The target was an Immunity protein 30 domain-containing protein from Bacillales.

Target sequence: MNLEEIENLPDVLPTETLALMFQNVLNEFDIGKIEEKDFLLILSQLTDRQVMTYELLESEVRDGTDKALCRLWNTDSYDDVDIILSIVVNLGLKNCFQKIKDSINQDRDIDELILKEIIDTIDEVGENISNPYHGLEGFK

Starting minibinder sequence: SDARDELREMADRIEDVLQTRDLSPGNREALRRAYDLIADAADTGRELVRSGEITLDEALARIPEAKRIFRRATGAPLPGRFSLARYAALFLAP

Predicted structure:
Amino acid sequence: MNLEEIENLPDVLPTETLALMFQNVLNEFDIGKIEEKDFLLILSQLTDRQVMTYELLESEVRDGTDKALCRLWNTDSYDDVDIILSIVVNLGLKNCFQKIKDSINQDRDIDELILKEIIDTIDEVGENISNPYHGLEGFK
Amino acid sequence: SDARDELREMADRIEDVLQTRDLSPGNREALRRAYDLIADAADTGRELVRSGEITLDEALARIPEAKRIFRRATGAPLPGRFSLARYAALFLAP
């Protein structure tokens, strides 16, 4: 699937359908059929739809996405940081989130706007990375 | 408050593009629609959800829709993540 096709998908899709789409995109990225910038945009589009299911992405696909974003995480590009933070928090990607936290202690010369967005995200998530829907529990 | 502030930052970025770029008439109209989606979410989304005039899902969907419109019209992503927890909390808070 390409970015245009993904952007035209309905906003509400079954989580089983989304899991197949995530897996296909991961496979196509692994074999070089999808460029890195399109990969992040496609994942962001699928993630926005996943959050609307109010369910966690299937665990194997979630783990595959987590590993891919760990490899792609950087603190040099605001657009990459913004997109990756969104996917990580909205899918509950524990390993990438830990890598993100580690990077503010290890990386020097992070742009102030990038650093602010990272820190704000860490503070928002707190202990709740594994439950993207934790903010809704107070409204049951 | 923080969620509303993020939405207003998004709206401000859209308005800045409207004021500073040469855009086709179609792209200009699209960006005005994107602005309206974000500004309405920030200003009236809670009231509309609480009154039942729109569902929570309809209010939430305005945000990624505006981000898609912005990217298509400008070629660049609209900064700011779609935070389900923060935006749902904004719309559901008493």
């Amino acid at each position: 699937m390409n970015l245009e096709e993904i952007e035209n998908l309905p906003d509400v899709l079954p989580t089983e359908t989304l899991a197949l789409m995530f897996q296909n995109v991961l496979n196509e990225f692994d074999i070089g059929k999808i460029e890195e910038k399109d990969f992040l945009l496609i994942l962001s589009q699928l993630t926005d739809r996943q959050v609307m299911t109010y369910e966690l992405l299937e665990s194997e696909v979630r783990d595959g996405t987590d590993k891919a974003l760990c490899r792609l995480w950087n603190t040099d590009s605001y657009d990459d940081v913004d997109i990756i933070l969104s996917i990580v928090v909205n899918l509950g990607l524990k390993n990438c989130f830990q890598k993100i936290k580690d990077s503010i202690n290890q990386d020097r010369d992070i742009d102030e706007l990038i650093l602010k967005e990272i820190i704000d995200t860490i503070d928002e998530v707190g202990e709740n990375i594994s439950n993207p829907y934790h903010g809704l529990e107070g409204f049951k | 408050s923080d969620a509303r502030d993020e939405l207003r930052e998004m709206a401000d970025r859209i308005e800045d593009v409207l004021q500073t770029r040469d855009l086709s008439p179609g792209n200009r109209e699209a960006l005005r629609r994107a602005y309206d989606l974000i500004a309405d979410a920030a200003d009236t989304g809670r009231e509309l959800v609480r009154s039942g005039e729109i569902t929570l899902d309809e209010a939430l969907a305005r945000i990624p829709e505006a981000k898609r419109i912005f990217r298509r019209a400008t070629g660049a992503p609209l900064p700011g993540r779609f935070s389900l927890a923060r935006y749902a909390a904004l719309f559901l808070a008493p």

All structures and binding outcomes here were computed, with no experimental measurement behind them.

On a quick pass, G80A+A93L seemed neutral for predicted binding, so the starting design remained the parent sequence. Binder position 80 lost its backbone hydrogen bond to target Asp82, while binder Leu93 settled against target Phe139. The loss and gain may have offset each other.

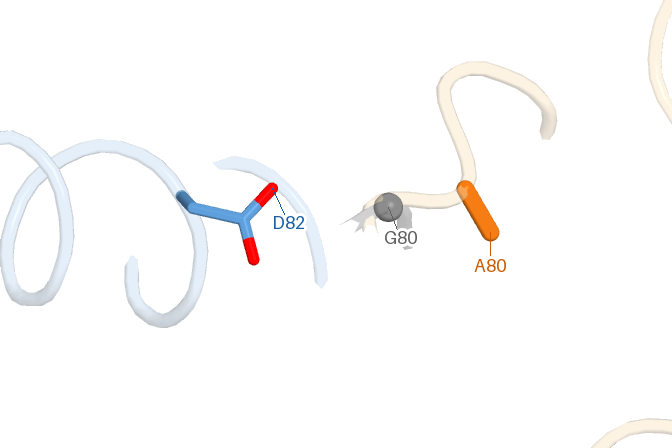
G80A near target Asp82, with the old side chain gray, the new one orange and target residues blue. Each close-up shows one of several predicted models, with close polar atoms joined by dashes; the discussion ignores those that don't recur across predictions.

The complex with A61L+P79R was predicted to be tighter, and this variant became the parent sequence. In the binder's third helix, Leu61 reached target Asp11 and Met52, which alanine had only grazed. In the following loop, Arg79 kept proline's contact with target Tyr78 and added a salt bridge to target Asp79. Either edit could have helped.

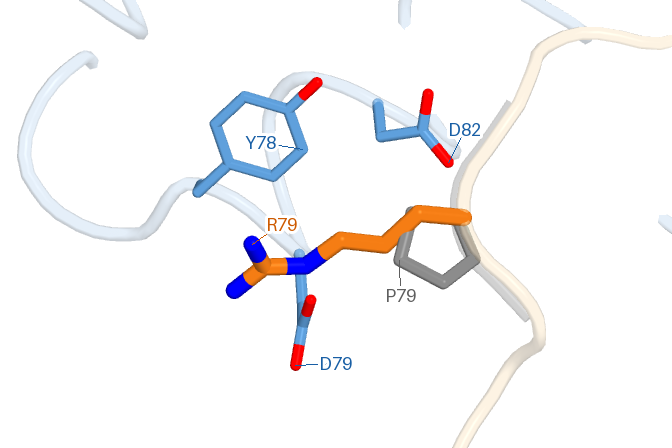
P79R with target Tyr78, Asp79 and Asp82.

Next came L31A+T44R, which enhanced predicted binding and was carried forward. Neither position, both in the binder's second helix, touched the target steadily before or after. Binder Leu84 gained contact with target Leu136, but the contacts offered no clear explanation.

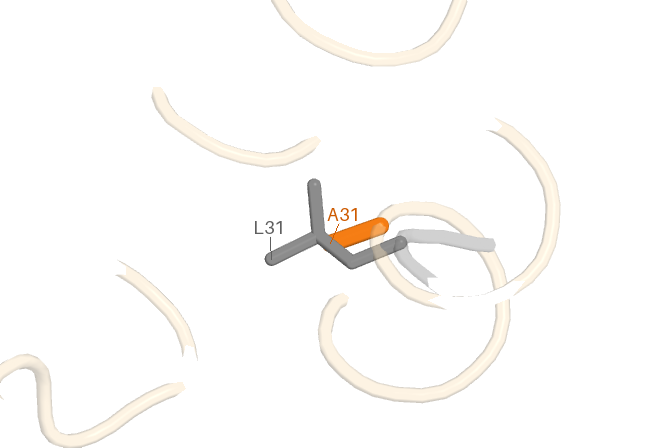
L31A, with no target residue close enough to draw.

At first glance, L60I+R86I seemed to hurt predicted binding badly. Binder Ile60 still lay against target Met52, but Ile86, in the fourth helix, lost arginine's salt bridge to target Glu124, and the binder shifted. Removing a positive charge beside that acid was a plausible cost.

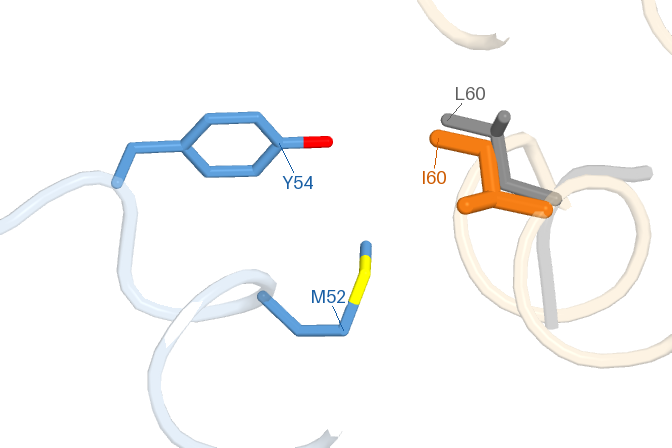
L60I with target Met52 and Tyr54.

With G80R+L84Y, the modelled complex was much looser than with the parent sequence. Binder Arg80 traded the backbone bond to target Asp82 for bonds to Asp48 and Ser86. Binder Tyr84 left leucine's site among target Tyr54, Tyr133 and Leu136 for Asp48, Val51 and Asn90. The new bonds apparently did not repay what was displaced.

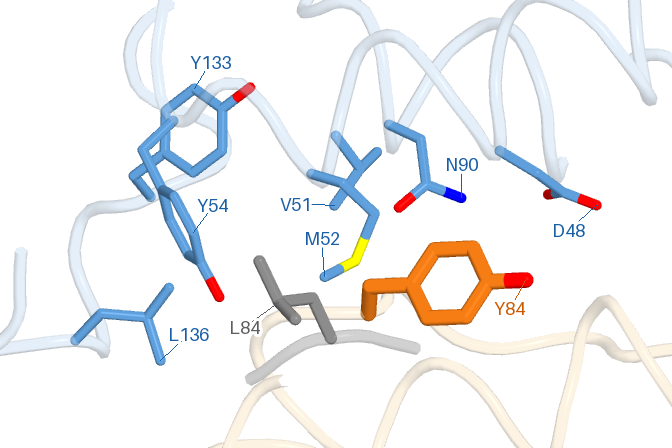
L84Y with target Asp48, Val51, Tyr54, Asn90, Tyr133 and Leu136.

When E6R+L84H was examined, predicted binding improved, giving a new parent sequence. Binder His84 stayed against target Tyr54 and Tyr133, touched Val51, and hydrogen-bonded to Tyr54 and, through the backbone, Asn90. Its compact polar ring may have fitted where tyrosine had not. Binder Arg6 only brushed target Asp120, although its charge could have suited this acidic surface, and binder Arg81 gained bonds to target Asp82, Asp120 and Thr121.

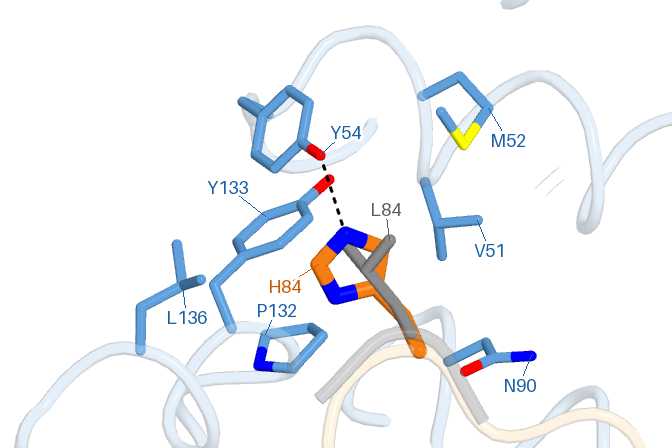
L84H with target Val51, Tyr54, Asn90 and Tyr133.

A quick look at L56V+F82R suggested weaker predicted binding. Binder Val56 lost leucine's faint contacts with target Tyr54 and Leu136. Binder Arg82 formed a salt bridge to target Glu117, but neighboring Arg81 lost its hold on target Asp82 and Leu85. The adjacent arginines may have competed for space.

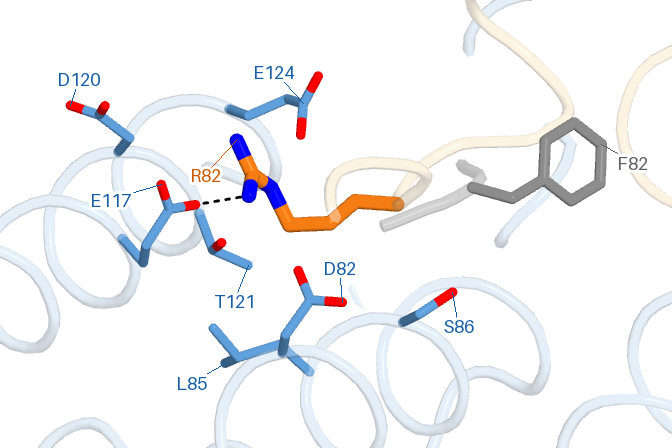
F82R with target Leu85, Glu117 and Thr121.

The complex bearing R81Y+A93V was predicted to be far looser. In the binder loop, Tyr81 still covered target Leu85, Ser86 and Thr121 but could not keep arginine's salt bridges to Asp120 and Glu124. Binder Val93 gained contact with target Phe139. Surface coverage appeared a poor substitute for charge at position 81.

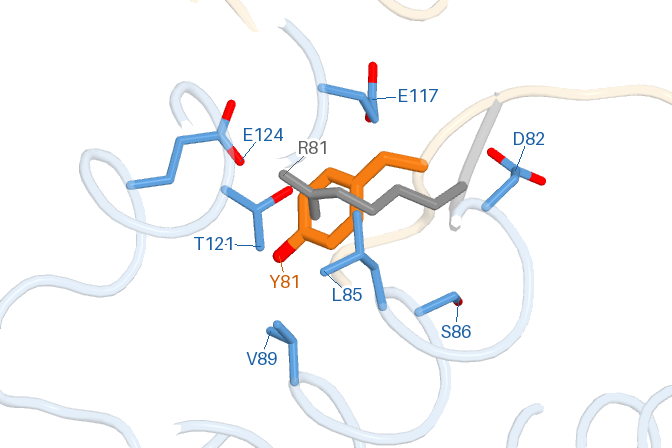
R81Y with target Leu85, Ser86, Val89, Thr121 and Glu124.

In the variant R72K+R79N, predicted binding was greatly diminished. Binder Lys72 touched target Glu7 but lost arginine's salt bridge to it and hydrogen bond to Asn8. Binder Asn79 left target Tyr78 and Asp79 for Asp82. Both sites may have needed arginine's reach and broad charged tip.

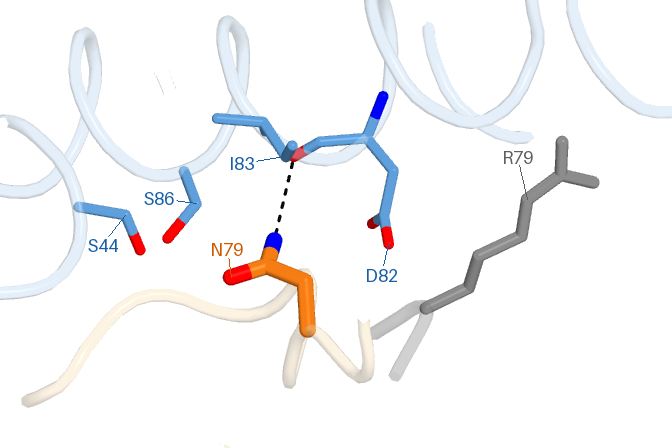
R79N with target Ser44, Asp82, Ile83 and Ser86, the old binder overlaid on the new pose.

On a first pass, L61I+R79Y seemed to hurt predicted binding. Binder Ile61 retained target Asp11 and Met52. Binder Tyr79 kept contact with target Tyr78 but offered target Asp79 a hydrogen bond in place of a salt bridge, again suggesting that charge mattered there.

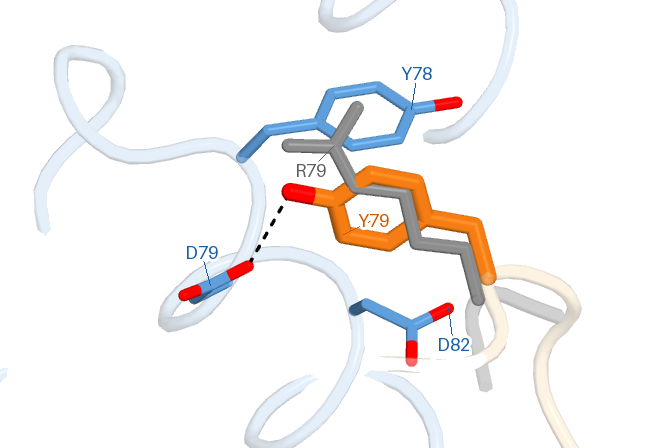
R79Y with target Tyr78, Asp79 and Asp82.

The modelled complex with L60K+R68Q was much looser. Binder Arg68, in the third helix, had lain along target Glu7 and Gln45 and paired with Asp11, whereas glutamine scarcely reached Asp11. Binder Lys60 exchanged light contact with target Met52 and Tyr54 for a bond to the Phe139 backbone. The binder shifted and its Asp57 lost target Met52 and Tyr54, so the damage may have spread along the helix.

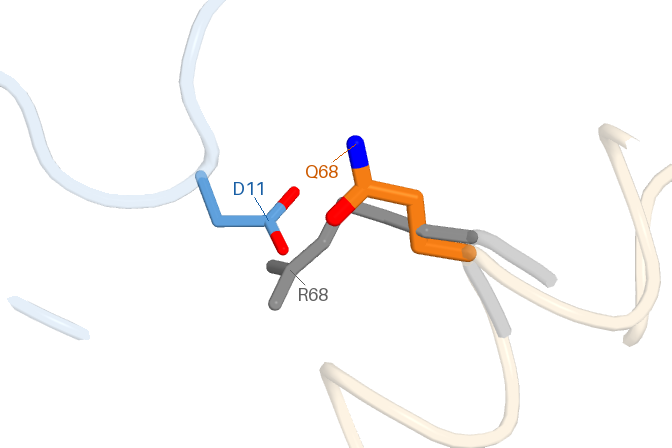
R68Q with target Asp11, the old binder overlaid on the new pose.

Examining L56F+R81F showed diminished predicted binding. Binder Phe56 remained as marginal to the interface as leucine. Binder Phe81 merely skimmed target Asp82 and Ser86, giving up arginine's bonds, including those to Asp120 and Glu124. That loss seemed the likelier cause.

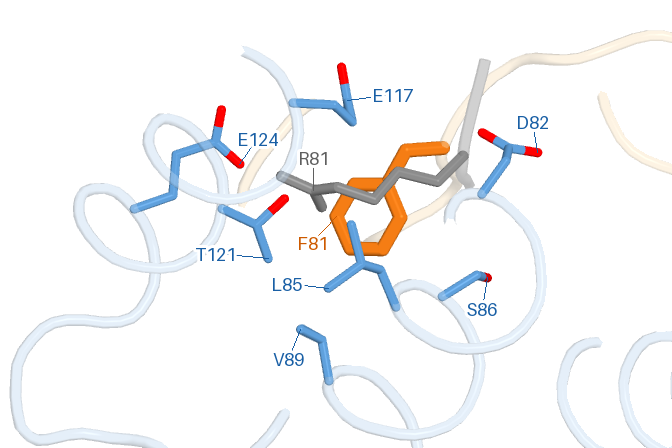
R81F with target Asp82, Leu85, Ser86, Thr121 and Glu124.

At a glance, D57V+R86S appeared to weaken predicted binding. Binder Val57, in the third helix, could not reproduce aspartate's hydrogen bond to target Tyr54 and drew back from Met52. Binder Ser86, short and neutral, lost the salt bridges to target Asp120 and Glu124. Either loss could have contributed.

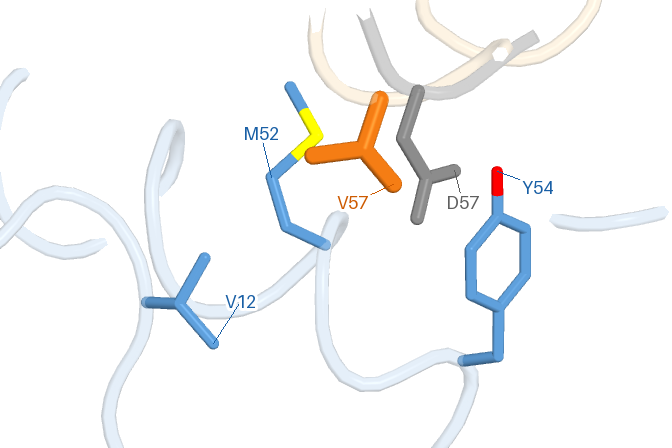
D57V with target Val12, Met52 and Tyr54.

The complex carrying P64G+R81W was expected to be far looser. Binder Gly64 lost proline's contact with target Asp48 and may have made the third helix more flexible. Binder Trp81 only grazed target Asp82 and Ser86, failing like the other aromatics to engage the acids that arginine had paired with.

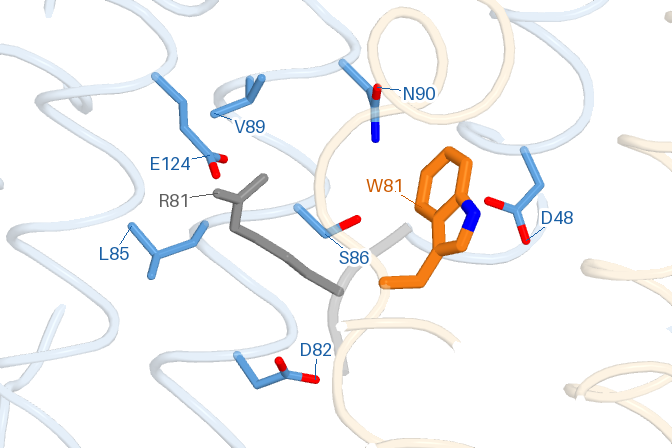
R81W with target Asp82, Leu85, Ser86 and Glu124.

With D57W+R86Y, predicted binding fell sharply. Binder Trp57 spread across target Val51, Met52, Tyr54, Tyr133 and Leu136, yet both it and binder His84 were left without hydrogen bonds to Tyr54. Binder Tyr86 touched target Glu124 but made no salt bridge. Added bulk apparently could not replace the polar pairings.

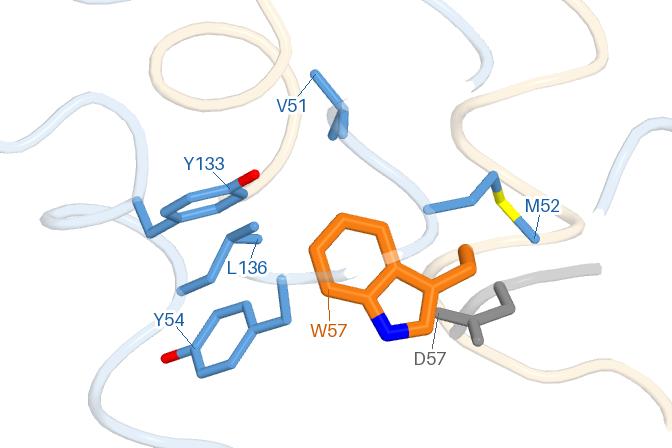
D57W with target Val51, Met52, Tyr54, Tyr133 and Leu136.

A quick pass on R13K+P64Y indicated a large loss in predicted binding. Binder Lys13, in the first helix, lost a faint contact with target Tyr78. Binder Tyr64 extended beyond target Asp48 to Val51 and Met52, while binder His84 lost target Tyr133 and binder Ser83 lost its bond to target Glu124. The large ring may have disturbed the fit.

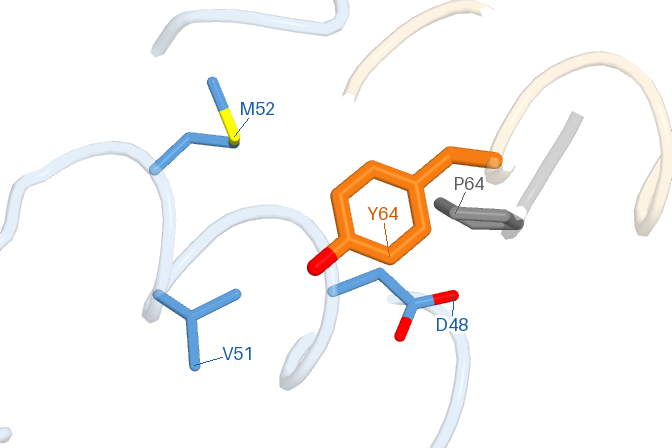
P64Y with target Asp48, Val51 and Met52.

The complex formed with L56G+R68Y was predicted to be much looser. Binder Gly56 lost leucine's slight contacts and may have weakened its helix. Binder Tyr68 touched target Glu7 but, like glutamine, made no salt bridge to Asp11. Arginine seemed preferable despite the nearby positive charge of target Arg49.

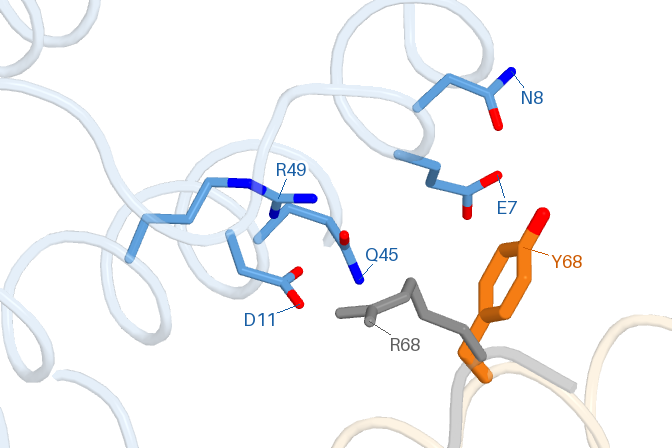
R68Y with target Glu7, Asp11, Gln45 and Arg49.

The best design carried E6R+L31A+T44R+A61L+P79R+L84H. It was predicted to bind far better than the start, with a confidently modelled interface.

Final sequence: SDARDRLREMADRIEDVLQTRDLSPGNREAARRAYDLIADAADRGRELVRSGEITLDEALLRIPEAKRIFRRATGAPLRGRFSHARYAALFLAP

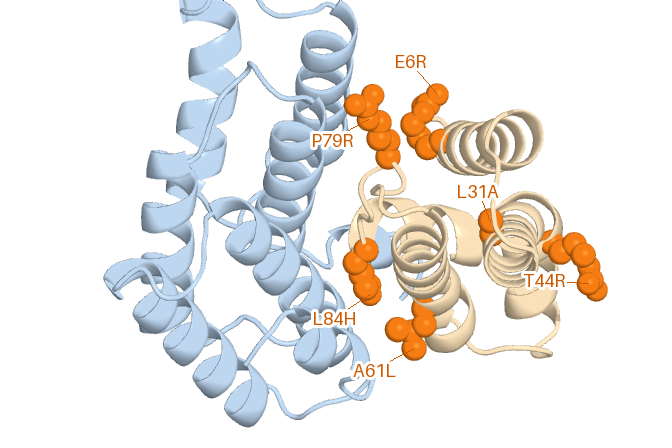
The final complex, with the target pale blue, the binder pale orange and side chains that differ from the start as orange spheres.

Because the edits came in pairs, each position's preference remained an inference. Above all, the predictions favored binder arginines facing the target's acids: Arg81 and Arg86 against Asp120 and Glu124, Arg79 against Asp79, Arg68 against Asp11, and Arg72, alongside the untested Arg71, against Glu7. Around target Met52 and Tyr54, they favored modestly sized binder side chains, with Leu61 providing nonpolar contact and Asp57 and His84 supplying hydrogen bonds. The compact binder Pro64 appeared to suit target Asp48. The binder's loop backbone at positions 80 to 82 bonded to target Asp82, Ser86 and Asn90, and binder Leu92 rested on target Phe139.

The predictions argued against replacing those interface arginines with neutral residues, adding another at position 80 or 82, placing large aromatics at 57, 64 or 84, or introducing glycine into the third helix. Extra contacts generally went unrewarded when existing salt bridges or hydrogen bonds were lost with them.